User: The target is the STAS domain-containing protein from bacterium ADurb.Bin236. Every structure and every binding effect discussed here is a computer prediction, not a measurement. Residues are numbered sequentially along each chain.

Target sequence: MRDLKVEAKQADNGIELQLVGELIFSDTKQFMTDIPIRVRDKGPCVILNLDKLKFIDSAGLGSILYVSEALRMQCQSLRIINANNIIKNLLSKIKGVGTFILED

Starting nanobody sequence: EVQLVESGGGLVQTGGSLRLSCTASGSISDFVYMGWYRQVPGTQYELVAGIVSGGLTLYEDSVKGRFTISRDNAKNTLYLQMNSLKPEDTGMYYCAGLNAVTIAVSWGQGTQVTVSS

Structure prediction before any mutation:
């Protein structure tokens, strides 16, 4: 049983992906392989909306770094919105390596 | 704080090979994500190759087929094998990673790679 669901919707300059549930070790390989393919050619702006993401572990954080670099190589930006305070704090600690934009 | 230290850089002719090594003061098995980054003076850092703890790798298009990232947990070392080197590969190469235990990013001090014509 999968803990993470990813729901896509069109955005003005790209695509928004809503993450529902948890982004943890068991989800990360599929997340890293599927997301770059799913958003390729969908515009320059990729948004991860975390308003329904309850938890992220260290493997999940690593997968965010991986995806941010994969998208950069596809000439796409990654913006992360609506993270709860705990997840936002964790993401702020890692953004020095990644190329994502973390919104307050 | 876990420290990362690079080695293996140097001067090499076009078409040559180098292997970069990155060792950690702690265990590299604690890193969920590691990568090799390069910088030419006056530019931003760019990822050259990345690897996650599960083994999935990512390469910049310009190095695909020429460079190989790998990790050896027994030797506590991350490697970048660089073959068929070109002058445009010249730059300062850095090892960096996300430590799962400390939830912190570590950067090495860098090692210079210079590829002559």
């Amino acid at each position: 049983m999968r803990d993470l669901k990813v729901e896509a919707k069109q955005a003005d300059n790209g695509i928004e992906l809503q993450l529902v549930g948890e982004l943890i070790f068991s989800d990360t390989k599929q997340f890293m392989t599927d997301i770059p393919i799913r958003v390729r050619d969908k515009g320059p702006c990729v948004i991860l909306n975390l308003d329904k993401l309850k938890f992220i572990d260290s493997a999940g954080l690593g997968s965010i770094l991986y995806v941010s670099e994969a998208l950069r190589m596809q000439c796409q930006s990654l913006r992360i919105i609506n993270a709860n305070n705990i997840i936002k704090n964790l993401l702020s600690k890692i953004k020095g390596v990644g190329t994502f934009i973390l919104e307050d | 704080e876990v420290q990362l230290v690079e080695s293996g850089g140097g001067l090499v002719q076009t078409g040559g090979s180098l292997r970069l090594s990155c060792t950690a003061s702690g265990s590299i098995s604690d890193f969920v994500y590691m990568g090799w980054y390069r910088q030419v003076p006056g530019t931003q850092y760019e990822l050259v190759a990345g690897i996650v703890s599960g083994g999935l790798t990512l390469y910049e298009d310009s190095v695909k087929g020429r460079f190989t990232i790998s990790r050896d947990n027994a030797k506590n070392t991350l490697y970048l094998q660089m073959n068929s080197l070109k002058p445009e590969d010249t730059g300062m190469y850095y090892c960096a990673g996300l430590n799962a235990v400390t939830i912190a990013v570590s950067w090495g001090q860098g090692t210079q790679v210079t590829v002559s014509s």

Take Y59A first, in CDR2 of the binder. Would this variant hurt the binder's grip on the target?

Expert: No, binding is predicted to hold about steady. The binder's Tyr59 only grazes the target's Met73, and Ala59 does the same, so the large aromatic ring probably contributes little here. Binder residues Tyr33 and Tyr37 lose contact with the target's Val97, without a clear predicted cost. The parent sequence stays as it was.

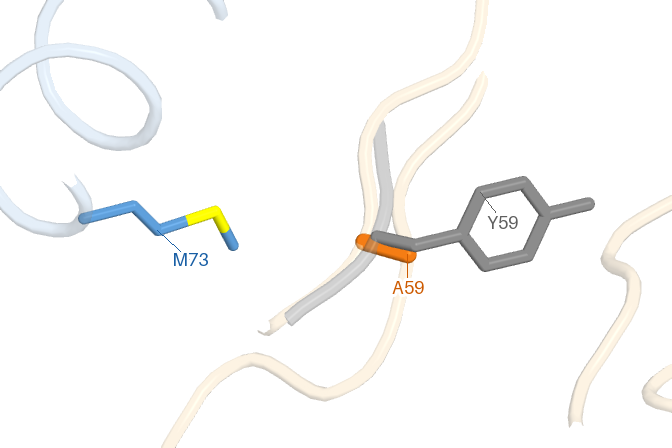
Close-up of Y59A near the target's Met73, with the old side chain gray, the new one orange and the target's residue blue. These views use one predicted model apiece and draw its polar contacts as dashes; only those that persist from model to model count as bonds in the text.

User: Next, V52T in CDR2 together with A100G in CDR3. True or false: these substitutions change binding very little?

Expert: False; binding is predicted to improve. Thr52 still rests against the target's Met32 and Tyr66, as Val52 did. Ala100 has only a slight contact with the target's Ser58, whereas the backbone of Gly100 hydrogen-bonds to it. The binder's Glu60 loses its salt bridge with the target's Arg72. The new hydrogen bond may help, but the two edits aren't separated. Both carry forward into the parent sequence.

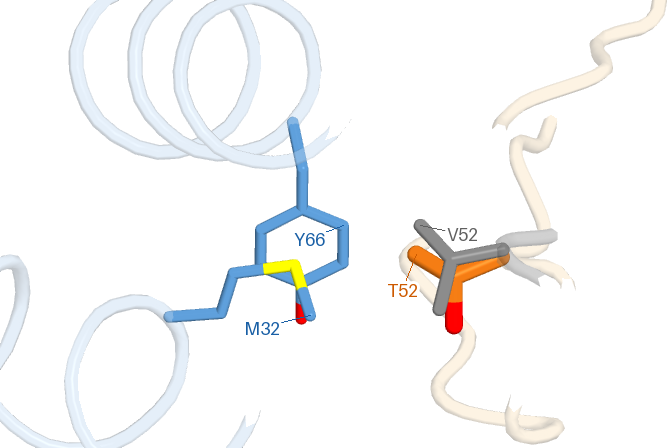
Close-up of V52T beside the target's Met32 and Tyr66.

User: Now L56D and L58H, both in CDR2. If these were the only differences from the parent sequence, would binding remain the same?

Expert: No, it is predicted to fall sharply. Leu56 lies against the target's Met32, Thr33 and Tyr66, and Leu58 against Tyr66, Glu69 and Met73. The variant has no reliable modelled pose, so its new contacts can't be read. Putting a charged Asp and a polar His where two leucines meet a largely hydrophobic surface is a likely reason, though the pair can't be split. The parent sequence is kept.

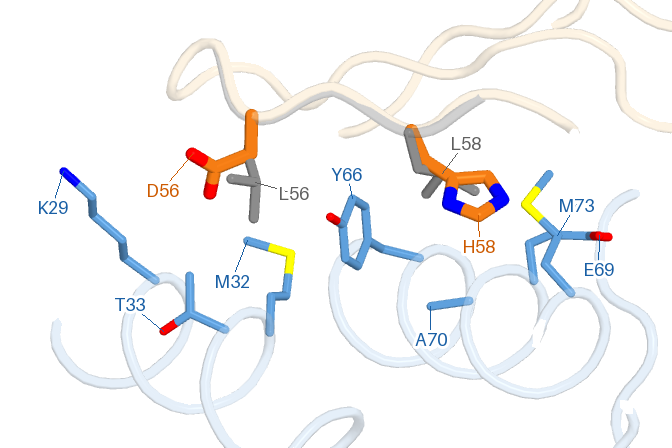
Close-up of L56D and L58H, laid onto the earlier design's pose, near the target's Met32, Tyr66, Glu69 and Met73.

User: Moving to CDR3, consider G97I with L98W. Which direction does binding move?

Expert: Steeply downward, by prediction. Gly97 makes only slight contact with the target's Val97, but Leu98 sits among Leu61, Leu65 and Ile94. Both replacements are hydrophobic, so lost greasiness isn't the issue; added bulk may be. The model gives no dependable pose to show which edit matters, and neither is carried forward.

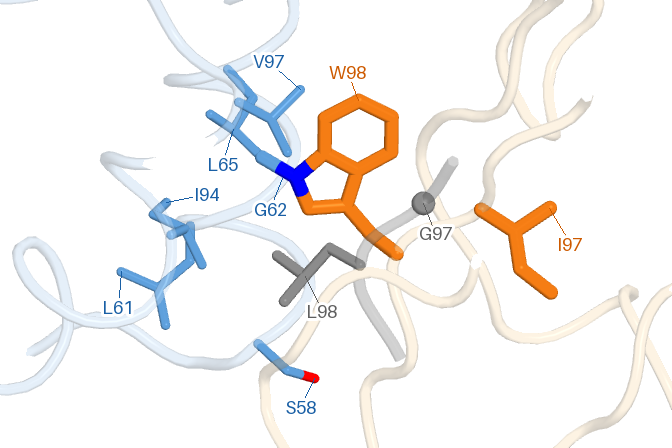
Close-up of G97I and L98W near the target's Leu61, Leu65, Ile94 and Val97.

User: V32I is a small change in CDR1. Tell me if it compromises binding.

Expert: Yes, binding is predicted to be badly compromised. Val32 touches the target's Ser58; Ile32 keeps that contact and adds Gly62. Elsewhere, the side chain of the binder's Tyr37 loses a hydrogen bond to the backbone of the target's Val97. These contacts don't explain so large a drop. Val32 remains in the parent sequence.

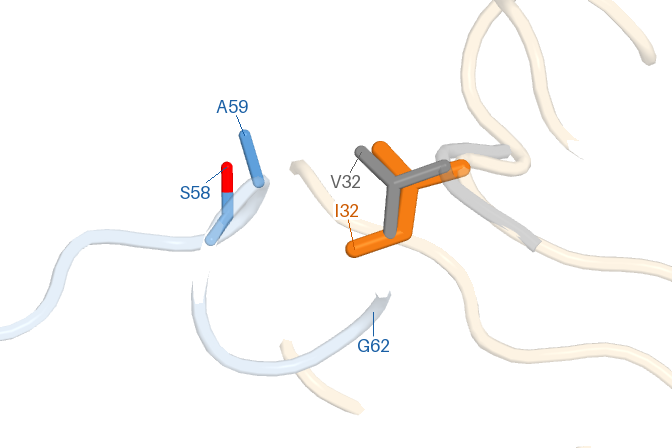
Close-up of V32I near the target's Ser58, Ala59 and Gly62.

User: Back to CDR3 with G100K. Would this variant hurt the binder's grip?

Expert: Yes, it is predicted to weaken binding, though less severely than V32I. The Gly100 backbone hydrogen bond to the target's Ser58 gives way to a slight contact from Lys100. The binder's Leu56 also loses Thr33, and its Ile103 loses Ser58 and Leu61. A long, charged side chain may simply be too much for this spot. Gly100 stays.

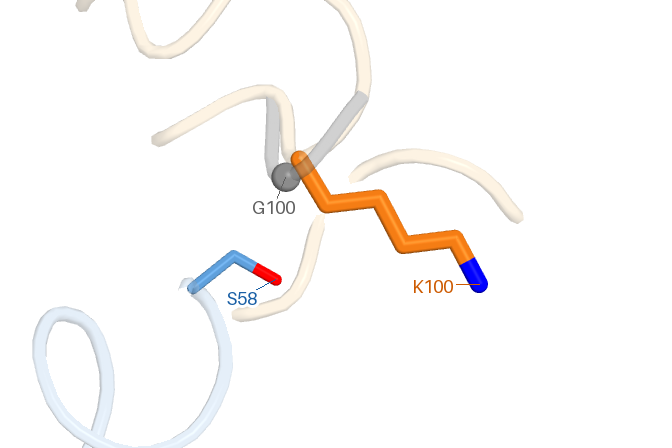
Close-up of G100K near the target's Ser58.

User: Y33S in CDR1 comes with L58V in CDR2. True or false: binding changes very little?

Expert: False; a large loss is predicted. Tyr33 lies against the target's Leu65 and Tyr66, while Leu58 covers Tyr66, Glu69 and Met73. Both replacements are smaller, and Ser33 also gives up an aromatic ring, so lost hydrophobic contact is a plausible cause. No trustworthy pose emerges, and the two effects can't be separated. The parent sequence is unchanged.

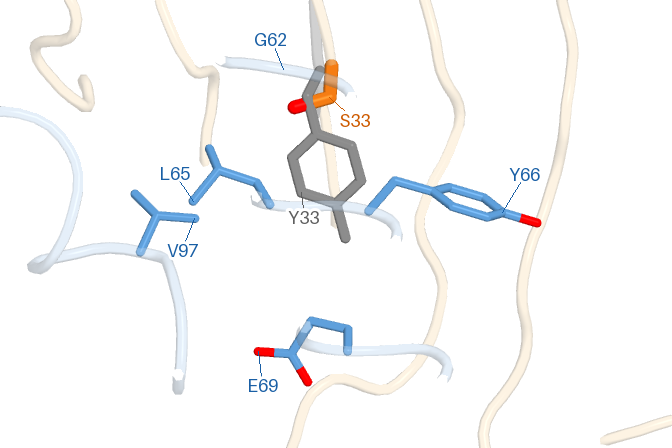
Close-up of Y33S, laid onto the earlier design's pose, near the target's Leu65 and Tyr66.

User: Take L56S and Y59K, both in CDR2. If they were the only differences from the parent sequence, would binding remain the same?

Expert: Yes, roughly the same, according to the prediction. Leu56 loses its firm contacts with the target's Met32, Thr33 and Tyr66; Ser56 only brushes Lys29, Met32 and Tyr66. Lys59 grazes Met73 just as Tyr59 did. The binder's Ile103 gains contact with Lys93, while Gly100 loses its backbone hydrogen bond to Ser58. The pair is tolerated, perhaps because small, polar Ser56 still fits. Neither edit is carried forward.

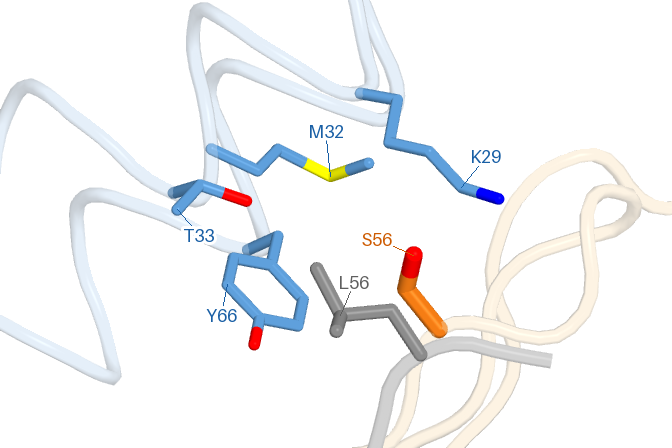
Close-up of L56S near the target's Lys29, Met32, Thr33 and Tyr66.

User: Y33R now tests CDR1 by itself. Which direction does binding move?

Expert: Far downward, the model predicts. Tyr33 sits on the target's Leu65 and Tyr66, and the arginine variant yields no reliable pose. Replacing an aromatic ring with a positive charge probably suits this hydrophobic area badly. Tyr33 is retained.

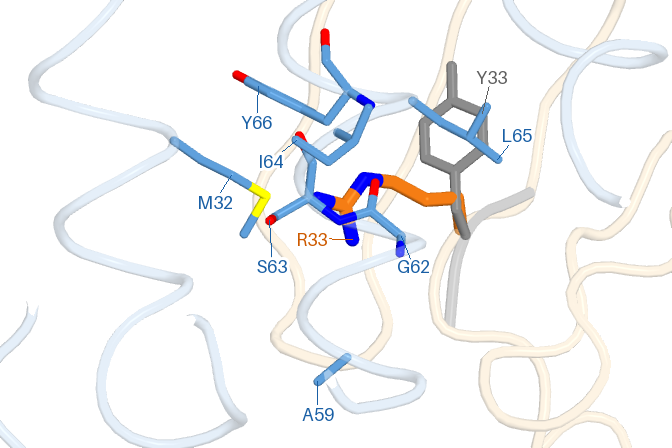
Close-up of Y33R, laid onto the earlier design's pose, near the target's Leu65 and Tyr66.

User: V32I returns, this time with G97H in CDR3. Tell me if the pair compromises binding.

Expert: Yes, severely, by prediction. Val32 touches the target's Ser58 and Gly97 lightly meets Val97, but the variant's own pose is too uncertain to compare. V32I alone already brings a large predicted loss in this same parent sequence, so G97H can't be blamed separately. Neither substitution is kept.

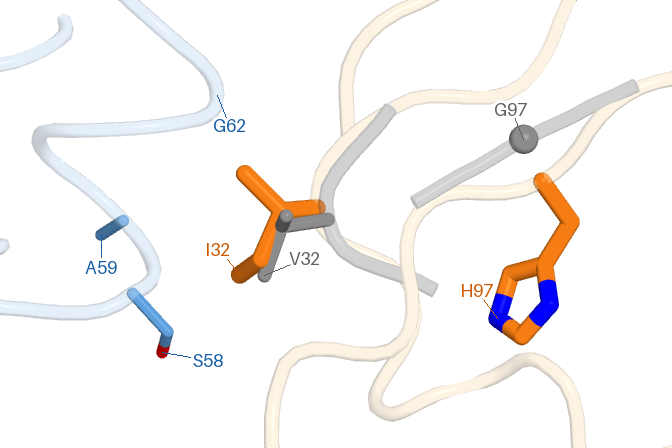
Close-up of V32I and G97H, showing the target's Ser58, Ala59 and Gly62.

User: Next is V32N in CDR1 with V105Y in CDR3. Would this variant hurt the binder's grip?

Expert: Yes, weaker binding is expected, by a plain margin rather than a drastic one. Asn32 keeps Val32's contact with the target's Ser58. Tyr105 trades Ile94 and Val97 for Leu65, the binder's Tyr33 loses Leu65, and Tyr37 loses its contacts with Val97, including a side-chain hydrogen bond to that residue's backbone. Tyr105's bulk may disturb its neighbours, but the edits came together. Both valines stay.

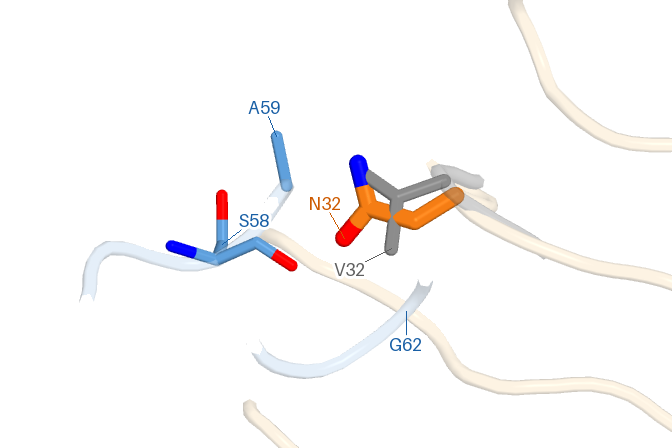
Close-up of V32N near the target's Ser58, Ala59 and Gly62.

User: V105T changes that CDR3 position alone. True or false: binding changes very little?

Expert: False; binding is predicted to improve. Thr105 keeps Val105's contacts with the target's Ile94 and Val97, consistent with its similar size. The side chain of the binder's Trp107 gains a hydrogen bond to the backbone of Gly96. Two others disappear: Tyr37's to the backbone of Val97, and the one from Gly100's backbone to Ser58. The contacts leave the net gain only partly explained. Thr105 joins the parent sequence.

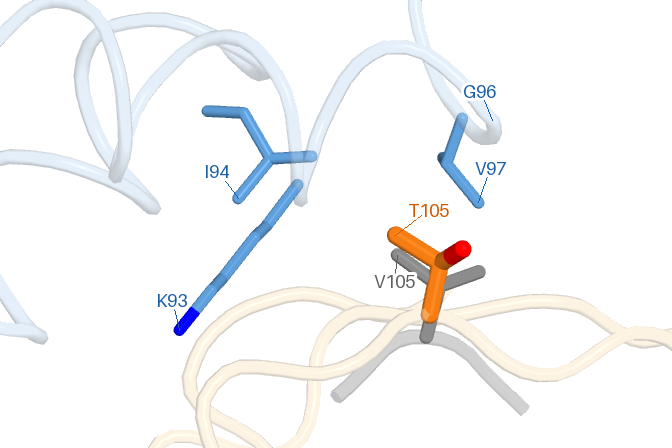
Close-up of V105T near the target's Lys93, Ile94, Gly96 and Val97.

User: With Thr105 in place, try Y33R again. If it were the only difference from the parent sequence, would binding remain the same?

Expert: No, it is again predicted to drop heavily. Tyr33 now touches the target's Val97 as well as Leu65 and Tyr66, and Arg33 once more leaves no dependable pose. The same inference holds: a charged chain is a poor stand-in for an aromatic one here. Tyr33 stays.

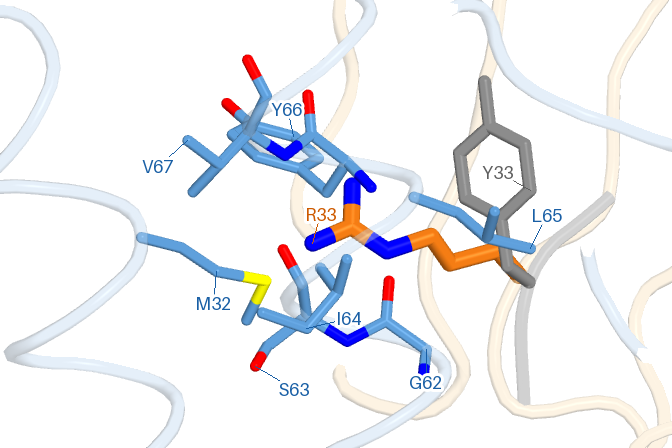
Close-up of Y33R in the Thr105 background, laid onto the earlier design's pose, near the target's Leu65 and Tyr66.

User: Now V32P in CDR1 plus T52V in CDR2, which restores the starting residue at 52. Which direction does binding move?

Expert: Upward, by prediction. Pro32 keeps the target's Ser58 and adds Gly62, while Val52 holds the same Met32 and Tyr66 as Thr52. The binder's Tyr33 also gains Gly62, and its Ile103 swaps Ser58 for Leu90. Proline's rigidity may help, but Ile32 reached Gly62 too and fared badly, so that contact alone isn't the answer. The edits aren't separated, and both enter the parent sequence.

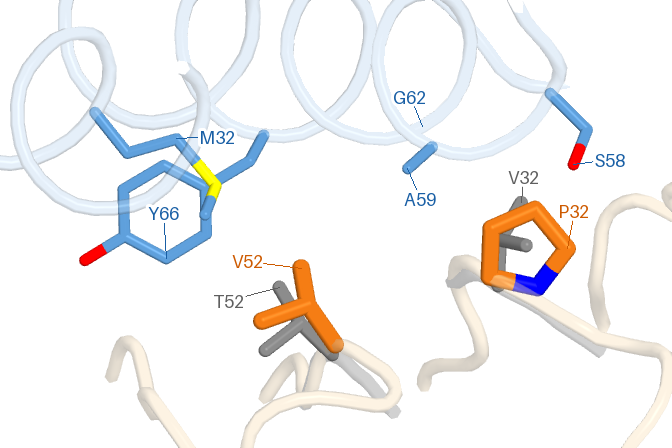
Close-up of V32P and T52V near the target's Met32, Ser58, Gly62 and Tyr66.

User: Consider Y33S in CDR1 with L58K in CDR2. Tell me if this compromises binding.

Expert: Yes, a large loss is predicted. Tyr33 now meets the target's Gly62, Leu65, Tyr66 and Val97, and Leu58 meets Tyr66, Glu69, Ala70 and Met73. The variant has no reliable pose. Swapping an aromatic and a hydrophobic side chain for two polar ones likely costs contact, though the shares are unknown. The parent sequence is kept.

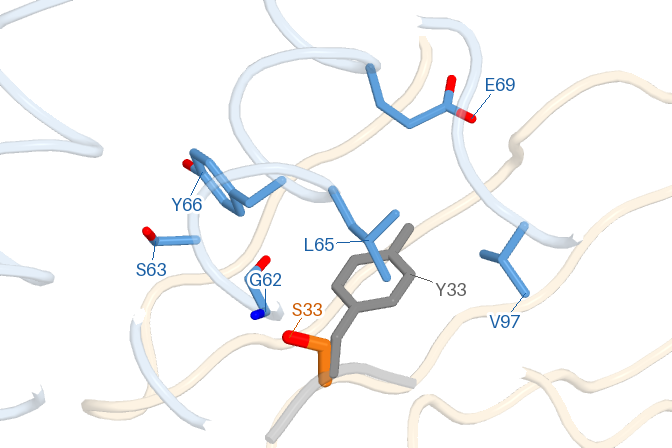
Close-up of Y33S, laid onto the earlier design's pose, near the target's Gly62, Leu65, Tyr66 and Val97.

User: L98F isolates a CDR3 position. Would it hurt the binder's grip?

Expert: Yes, it is predicted to weaken binding greatly. Leu98 nestles among the target's Leu61, Leu65 and Ile94. Phe98 is hydrophobic too, so its larger, rigid ring may be what fits poorly, but no confident placement shows this. Leu98 remains.

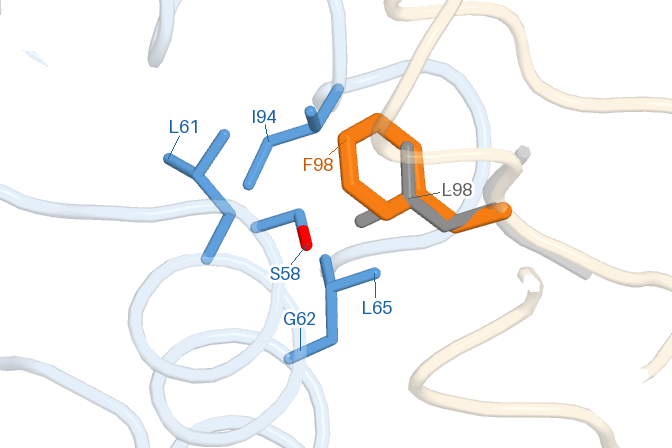
Close-up of L98F, laid onto the earlier design's pose, near the target's Leu61, Leu65 and Ile94.

User: At the same position, L98Y. True or false: binding changes very little?

Expert: False; binding is predicted to deteriorate badly. Tyr98 still reaches Leu61, Leu65 and Ile94, but its neighbours lose ground: the binder's Pro32 loses Gly62, Tyr33 loses Tyr66 of the target, and Leu56 loses Thr33. A bulkier side chain may be pushing the surroundings out of place. Leu98 is kept.

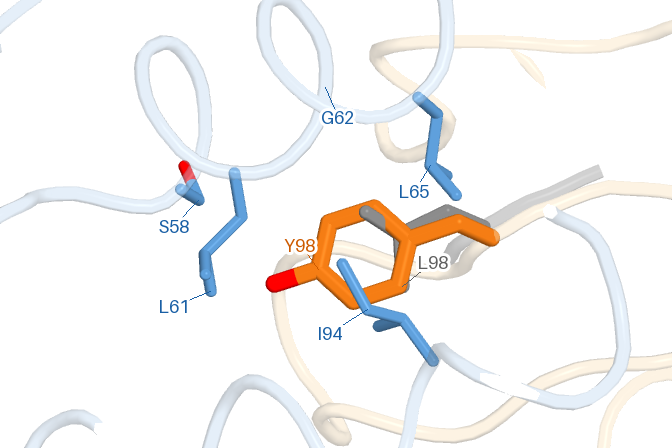
Close-up of L98Y near the target's Leu61, Leu65 and Ile94.

User: G100H and I103W, both in CDR3, come together. If they were the only differences from the parent sequence, would binding remain the same?

Expert: No, a large decrease is predicted, even though contacts are added. His100 hydrogen-bonds to the target's Ser58, and Trp103 touches Ile56, Asp57, Ser58, Leu61 and Leu90, giving up Lys93. Meanwhile the binder's Pro32 shifts from Gly62 to Ala59, Tyr33 loses Val97 and Leu56 loses Thr33. The added bulk may disrupt the rest, but the edits can't be separated. Neither is adopted.

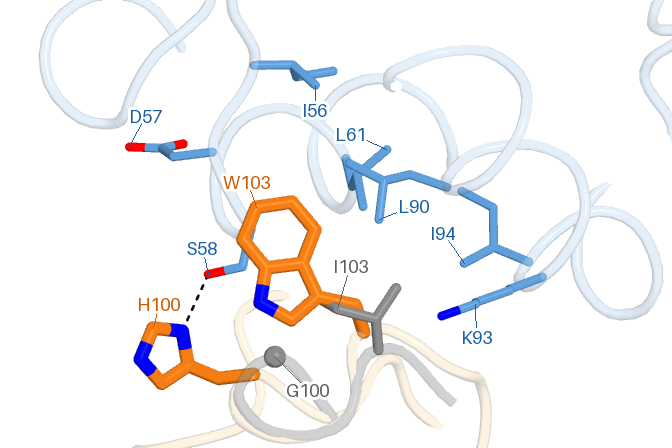
Close-up of G100H and I103W near the target's Ile56, Asp57, Ser58, Leu61 and Leu90.

User: Last, L58F in CDR2. Which direction does binding move?

Expert: Sharply downward, by prediction. Leu58 lies against the target's Tyr66, Glu69, Ala70 and Met73, and Phe58 gives no dependable pose. Since phenylalanine is also hydrophobic, its size and shape are the likelier problem. Leu58 stays.

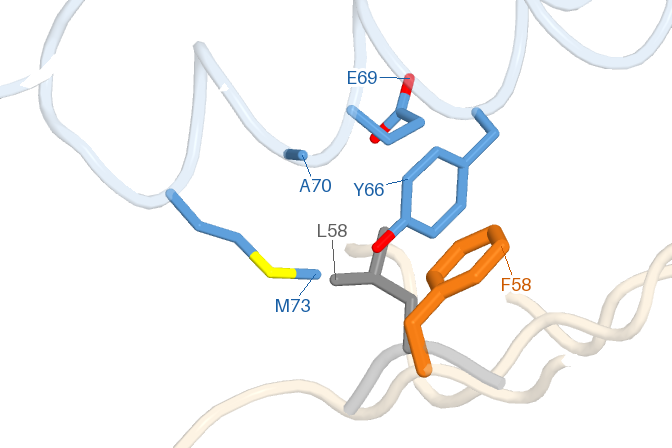
Close-up of L58F near the target's Tyr66, Glu69, Ala70 and Met73.

User: Which sequence ends up best, and what does this target want from a binder?

Expert: The best is the parent sequence after V32P and T52V. It differs from the start by V32P, A100G and V105T, and its predicted binding is far stronger.

Final sequence: EVQLVESGGGLVQTGGSLRLSCTASGSISDFPYMGWYRQVPGTQYELVAGIVSGGLTLYEDSVKGRFTISRDNAKNTLYLQMNSLKPEDTGMYYCAGLNGVTIATSWGQGTQVTVSS

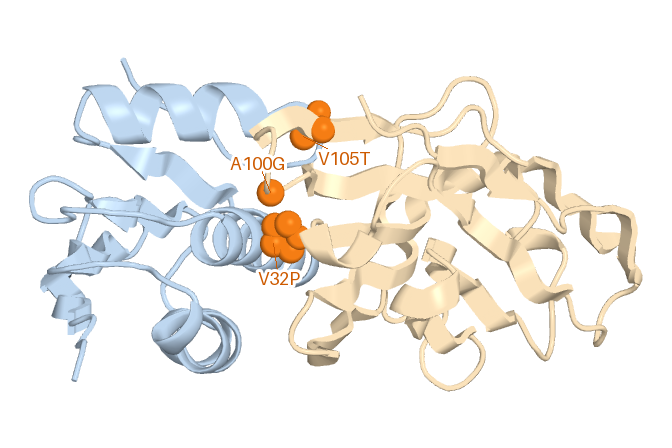
The whole final complex, with the target pale blue, the binder pale orange and the side chains that differ from the start as orange spheres.

The predictions favor a snug, mostly hydrophobic binder surface. Tyr33 should stay aromatic: arginine alone fails twice, and serine fails in both pairs that include it. Leu98 looks the most exacting, since even Phe and Tyr are costly alone. Leu58 also wants to remain leucine: Phe alone is costly, and the variants with His, Val or Lys there all fall, though alongside other edits.

Position 32 favors proline over isoleucine, with some doubt because proline arrived with T52V. Position 52 accepts either valine or threonine. Position 105 favors a compact threonine; tyrosine there was tested only alongside V32N. Glycine at 100 seems sensible, and lysine is unfavorable, but its hydrogen bond to Ser58 isn't essential, as V105T improves without it.

Positions 56 and 59 look more forgiving: Ser56 with Lys59 is tolerated, as is Ala59 alone. Above all, avoid charge at position 33 and extra bulk at 58 or 98, and don't assume that more contacts mean stronger predicted binding.